# Nanobody edits against a bacterial MoaD/ThiS family protein

An arginine projecting from a helix stood out in the binding site on this bacterial MoaD/ThiS family protein, a surface otherwise built from strands and loops.

Target sequence: MIIVNFFTTLRSYLKSRQARIYAEDITILELLQRCEIETGKALVSKLIAEDGTLIPGVMILINGQNILHLQGIRTIVRNGADVAIFPPKSTE

Starting nanobody (VHH) sequence: EVQLVESGGGLVQPGRSLTLSCAASGFTASIDFMGWYRQAPGKQRELVAAIDGGGTYYADSVKGRFTISRDNAKNSIYLQMNSLRPEDTALYYCAAFDYVPNVMYWGQGTQVTVSS

Modelled complex:
Amino acid sequence: MIIVNFFTTLRSYLKSRQARIYAEDITILELLQRCEIETGKALVSKLIAEDGTLIPGVMILINGQNILHLQGIRTIVRNGADVAIFPPKSTE
Amino acid sequence: EVQLVESGGGLVQPGRSLTLSCAASGFTASIDFMGWYRQAPGKQRELVAAIDGGGTYYADSVKGRFTISRDNAKNSIYLQMNSLRPEDTALYYCAAFDYVPNVMYWGQGTQVTVSS
Repeated sequence: MIIVNFFTTLRSYLKSRQARIYAEDITILELLQRCEIETGKALVSKLIAEDGTLIPGVMILINGQNILHLQGIRTIVRNGADVAIFPPKSTE
Repeated sequence: EVQLVESGGGLVQPGRSLTLSCAASGFTASIDFMGWYRQAPGKQRELVAAIDGGGTYYADSVKGRFTISRDNAKNSIYLQMNSLRPEDTALYYCAAFDYVPNVMYWGQGTQVTVSS
């Protein structure tokens, strides 16, 4: 089981503190798509730009490690991982 | 610059209690999230407990046993760990997220060992 924790304004948007995703090895992108199914809310478009890059200001950690220092949205998340997601700061 | 210093780790017997402390210096108003991670030997680092403006979070493995608290006057967070088990043995890290530079700050870690 992969635990995905949502923080700051993402919690109130999703109306959830976390999602529990049953998977062995999936990419961050696939994980976010699974979180959309669990929450019923758009998530990928809030965190990932159309060109496949993270929206500036988004932070996604796998076991405390920033995915920008790994393989970005293609980083593999293993069973038992802890994922923390922080949305971009509102600038409006 | 934000610096986080943990204390309170040690060797204890199963069923005992410990309180971890994390003192922050250089704290800014843009830091909302603070929390505790832990990493056991051969395991992945995991989020144990956290606090932000919207409340607290606990990992399922520690709910009912651990309590996070925050003292804004001292710029500190604490982790009260009750009913400790051998599987709680880990290096415990304090973390704080600063929204302005979008940076996660980490402490050096404090070792908790639960063994009879």

All structures and binding effects here were computed, and none was tested experimentally. Residues were numbered sequentially along each chain, not by an antibody scheme. Each mutant was compared with its parent, the best design at that point. Residues belong to the binder unless assigned to the target.

## 1. D32->S/G55->Y/M104->F

D32 (CDR1) grazed target T8, G55 (CDR2) grazed target R11 and R17, and M104 (CDR3) lay against target M59 and F86. Predicted binding dropped sharply, and the parent stayed. No reliable pose emerged, and no single edit could be blamed.

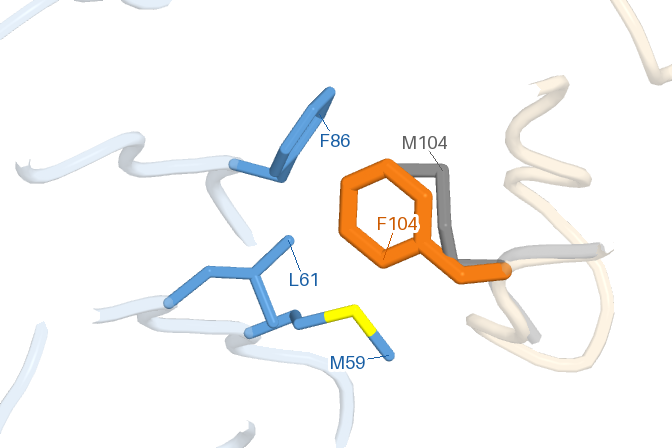
M104->F laid onto the parent's pose, with the old side chain gray, the new one orange, and target M59, L61 and F86 blue. Throughout, dashed lines are the polar contacts of just the one model drawn; the text counts only contacts that most of the models share.

## 2. D52->G/Y99->L/V103->K

D52 (CDR2) formed a salt bridge with target R11. In CDR3, Y99 hydrogen-bonded to target T8 and leaned on target K89, while V103 brushed target M59. All told, the variant was predicted to bind far more weakly and was discarded. Its placement was uncertain, possibly because it had lost polar anchors.

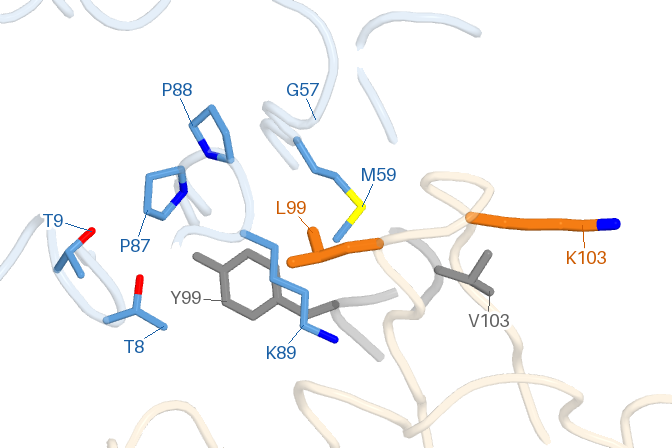
Y99->L/V103->K near target T8, M59 and K89.

## 3. Y57->R

Y57 (CDR2) rested on target N5. The sequence containing arginine bound far more loosely in the model and was set aside. It had no dependable pose; repulsion from target R11 and R17 was a plausible cause.

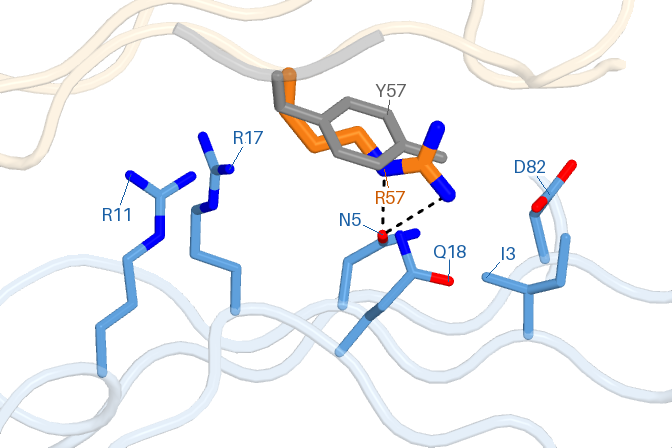
Y57->R with target N5, R11 and R17.

## 4. F97->Y/Y99->Q

F97 (CDR3) covered target M59 and F86, while Y99 contacted target T8 and K89. Predicted binding rose greatly, and this mutant became the parent. Y97 kept the ring's packing and added a hydrogen bond to the backbone of target G57. Q99 stayed against target K89 and hydrogen-bonded to the backbone of target P87. Either new bond may have helped.

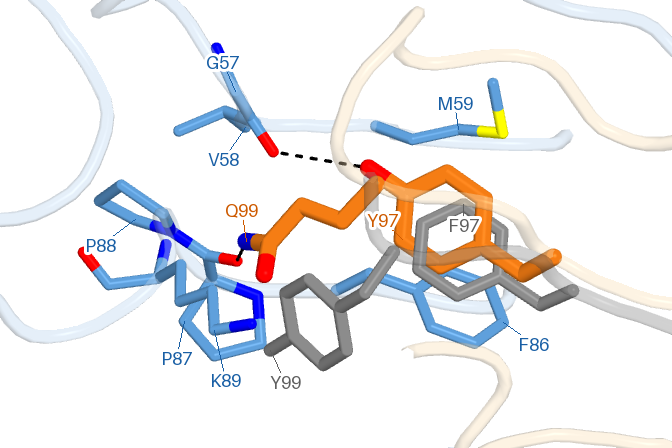
F97->Y/Y99->Q with target G57, M59, F86, P87 and K89.

## 5. D52->S/Q99->W

D52 held target R11 and the backbone of target T8, and Q99 engaged target P87 and K89. Overall, the variant was expected to bind much more weakly, so the parent stood. No clear pose formed. Serine's missing charge or tryptophan's bulk could have been responsible.

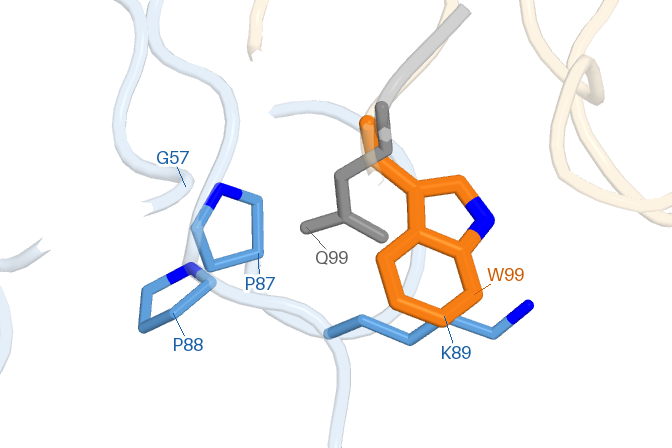
Q99->W laid onto the parent's pose beside target P87, P88 and K89.

## 6. V100->E

V100 (CDR3) had no consistent target contact. The sequence containing glutamate was predicted to bind more tightly and became the parent. E100 only brushed target K89, but opposite charges attract without close packing, which probably explained the gain.

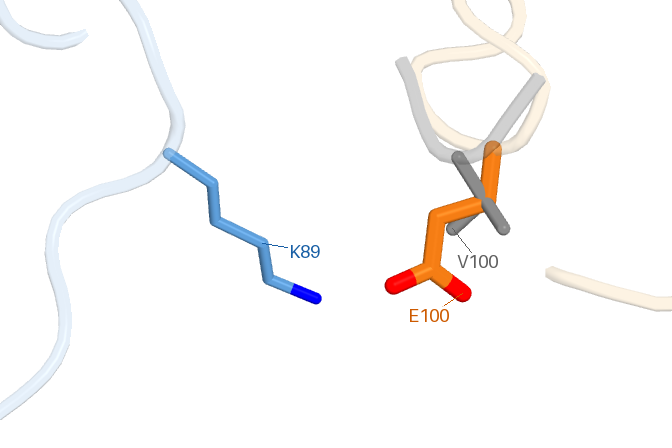
V100->E beside target K89.

## 7. G54->D

G54 (CDR2) skimmed target R11 and R17. Given this edit, computed binding dropped, and glycine was retained. D54 lightly touched target T8, T9, R11 and S12, and M104 gained packing against target M59. These contacts did not explain the loss; the loop may have needed glycine's flexibility.

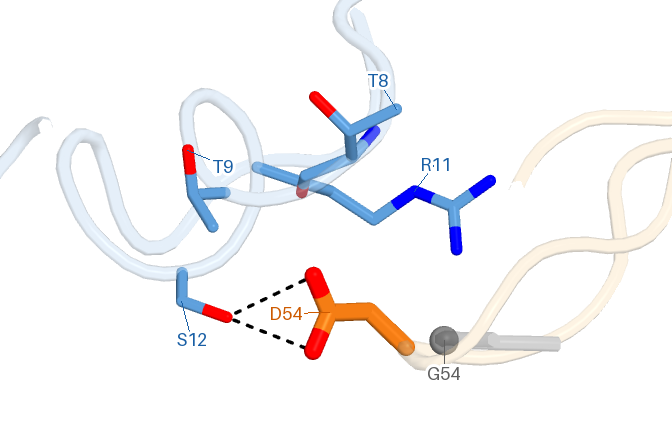
G54->D with target T8, T9, R11 and S12.

## 8. A29->I/D52->E/Q99->E

A29 (CDR1) had no lasting contact, D52 held target T8 and R11, and Q99 now only grazed target P87 and K89. All told, the variant bound far more weakly in the model and was dropped. It could not be placed reliably, perhaps because E52 put its carboxylate too far out, though the other edits could have contributed.

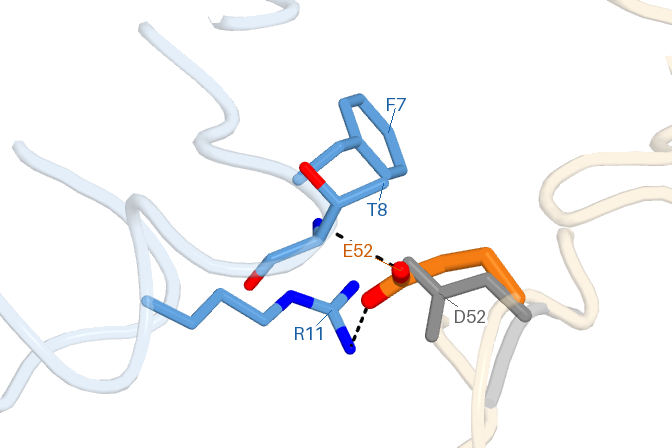
D52->E with target F7, T8 and R11.

## 9. D52->F

D52 linked the backbone of target T8 to the side chain of target R11. The sequence containing phenylalanine was predicted to bind far more loosely and was not kept. No convincing pose remained, presumably because a bulky, nonpolar ring could replace neither the hydrogen bond nor the salt bridge.

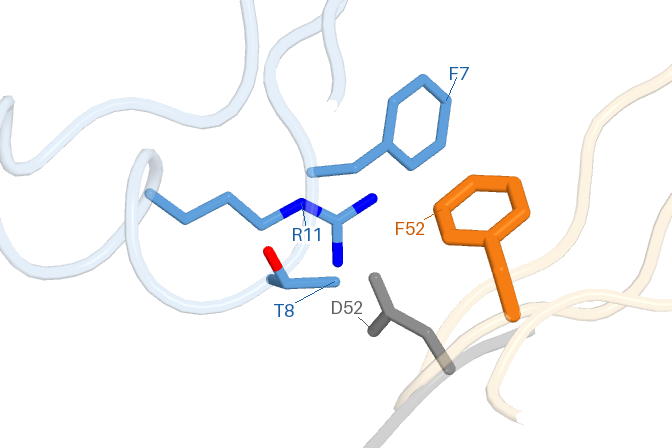
D52->F beside target F7, T8 and R11.

## 10. G54->P/Y97->N/V103->I

G54 skimmed target R11 and R17, Y97 covered target M59 and F86, and V103 brushed target M59. Modeled binding fell, leaving the parent in place. N97 scarcely reached its predecessor's partners, P54 and I103 made only glancing contacts, and A50 (CDR2) lost its packing on target F7. Reduced hydrophobic cover or a stiffer CDR2 may have accounted for the decline.

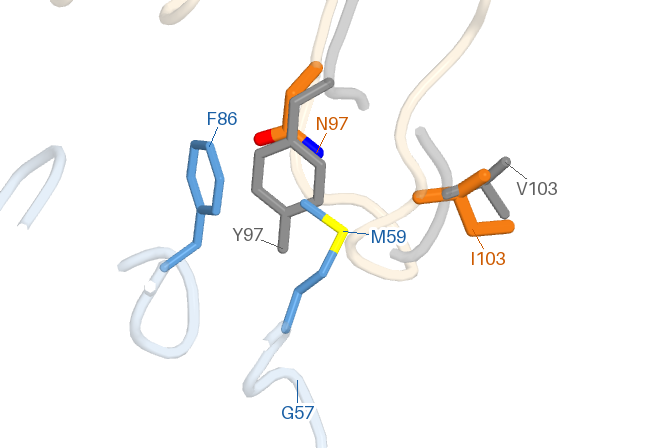
Y97->N/V103->I with target G57, M59 and F86.

## 11. D52->E

D52, the partner of target T8 and R11, was lengthened by one methylene group with no other edit. The variant was expected to bind far more weakly, and aspartate stayed. No trustworthy pose emerged despite the conserved charge, suggesting that the carboxylate's exact reach mattered.

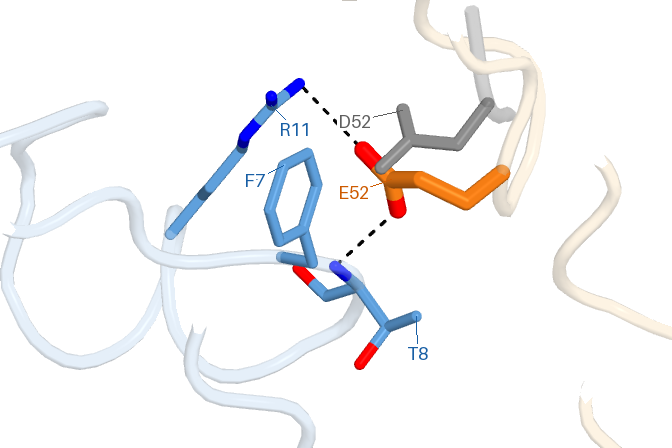
D52->E near target F7, T8 and R11.

## 12. F33->N/D52->R/Y97->L

F33 (CDR1) sat against target F7 and F86, D52 paired with target R11, and Y97 covered target M59 and F86. The edited sequence bound much more loosely in the model and was rejected. Its pose was unresolved. Removing aromatic rings and facing one arginine with another could both have hurt.

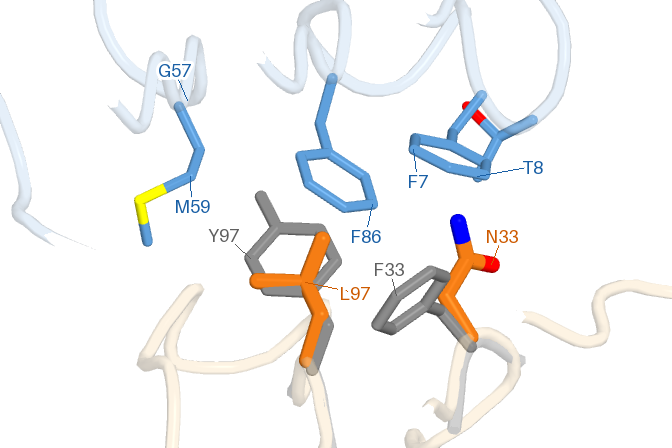
F33->N/Y97->L laid onto the parent's pose with target F7, M59 and F86.

## 13. F33->L

F33 nestled against target F7 and F86. With leucine there, predicted binding dropped steeply, and the parent remained. No settled pose was found. Hydrophobicity alone seemed insufficient, perhaps because a short, branched side chain could not span both rings.

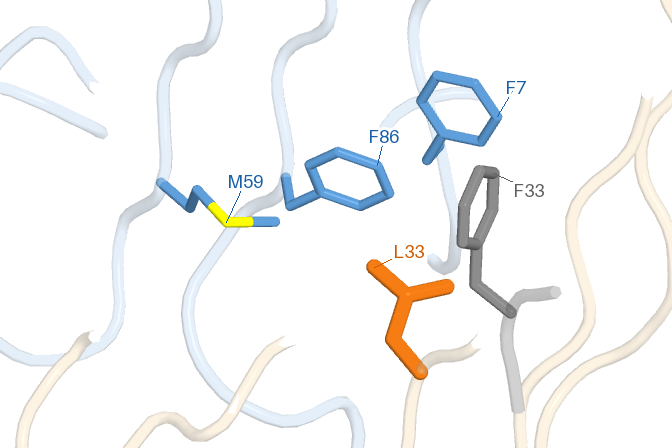
F33->L with target F7, M59 and F86.

## 14. Y57->F/V103->M

Y57 rested on target N5, and V103 grazed target M59. On balance, the variant was predicted to bind more weakly and was left behind. F57 and M103 made the same contacts as before, so the interface offered no explanation.

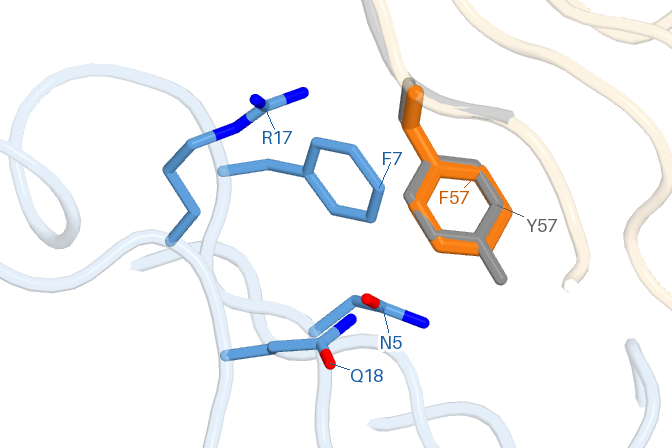
Y57->F with target N5, F7 and R17.

## 15. G54->A/G55->K/Y97->L

Both glycines lightly touched target R11, G54 also skimmed target R17, and Y97 covered target M59 and F86. The sequence containing these edits was computed to bind far more loosely and was discarded. A54 had no steady contact, K55 grazed target R11, and L97 kept both hydrophobic partners, while A50 came off target F7. Charge repulsion, reduced loop flexibility or the missing ring could each have played a part.

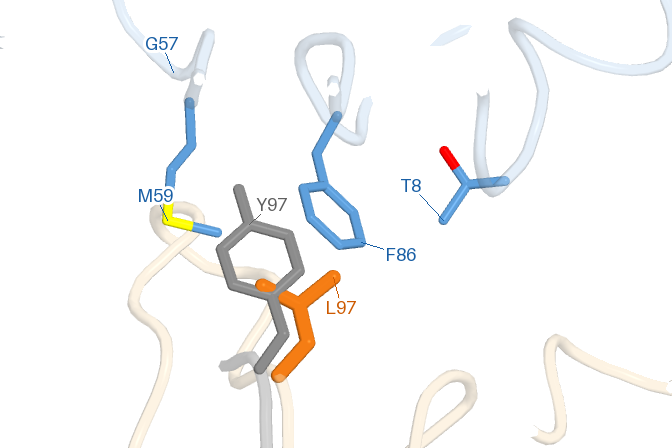
Y97->L with target G57, M59 and F86.

## 16. F33->E

F33 formed an aromatic cluster with target F7 and F86. Given glutamate, predicted binding fell sharply, and the parent was unchanged. The mutant lacked a reliable pose, probably because burying a charge between nonpolar rings was costly.

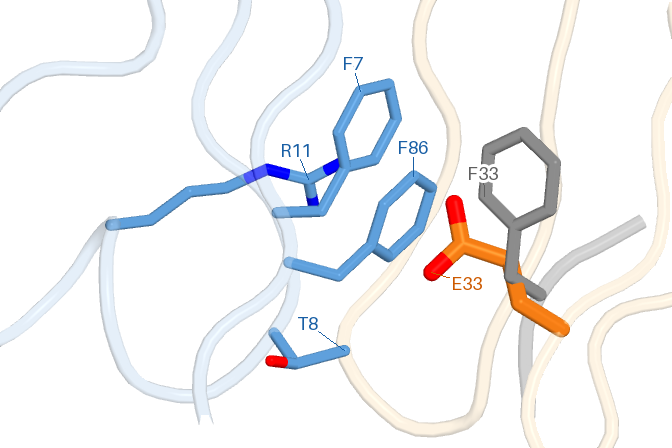
F33->E with target F7, R11 and F86.

## 17. F33->M/G55->D/Y57->T

F33 contacted target F7 and F86, G55 brushed target R11, and Y57 rested on target N5. All told, the variant was predicted to bind more strongly and became the parent. M33 reached both target rings, D55 pressed against target R11, and T57 hydrogen-bonded to that arginine. D52 gained packing on target F7 as framework L47 lost it. Closer engagement of the arginine may have driven the gain, although no edit was tested alone.

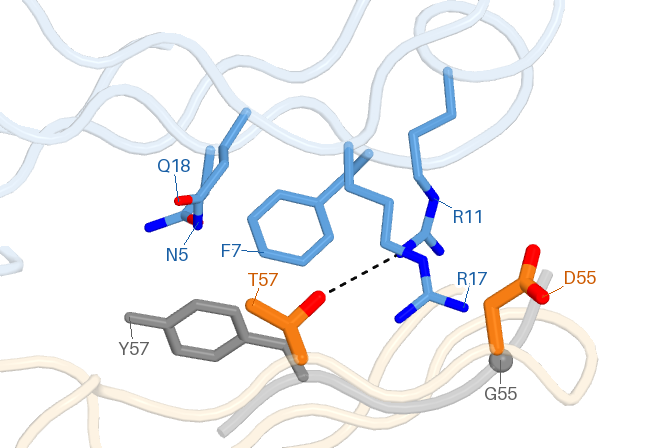
G55->D/Y57->T with target N5, R11 and R17.

## The best design

Mutant 17 was the best overall, with predicted binding far stronger than at the start. It carried F33->M/G55->D/Y57->T/F97->Y/Y99->Q/V100->E.

Final sequence: EVQLVESGGGLVQPGRSLTLSCAASGFTASIDMMGWYRQAPGKQRELVAAIDGGDTTYADSVKGRFTISRDNAKNSIYLQMNSLRPEDTALYYCAAYDQEPNVMYWGQGTQVTVSS

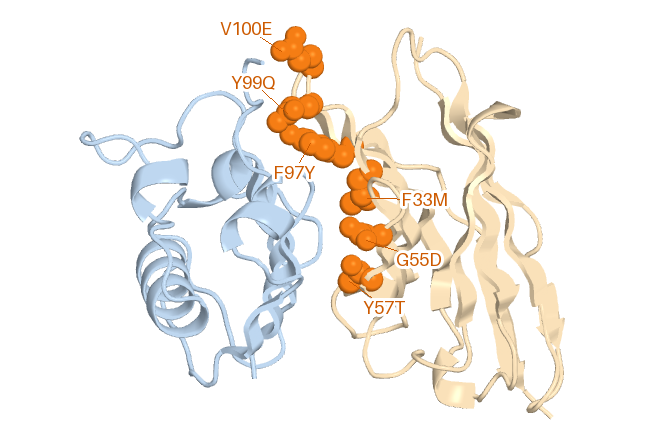
The whole final complex, with the target pale blue, the binder pale orange, and side chains that differ from the start as orange spheres.

## What this target wanted from a binder

Around target R11, the predictions favored short acidic and polar side chains. D52 appeared central, since every mutant replacing it fared far worse, even with glutamate alone. D55 and T57 joined it as part of a combined edit.

Over target F7, M59 and F86, the predictions favored aromatic or long, flexible nonpolar side chains: phenylalanine or methionine at binder position 33, with Y97 and the original M104. Near target P87 and K89, they favored Q99, introduced together with Y97, and E100, which formed a salt bridge with that lysine in the final model.

The single edits argued against leucine or glutamate at binder position 33, arginine at 57 and aspartate at 54. On the weaker evidence of combined edits, the predictions also disfavored other replacements for G54, lysine or tyrosine at 55, and losing the ring at 97.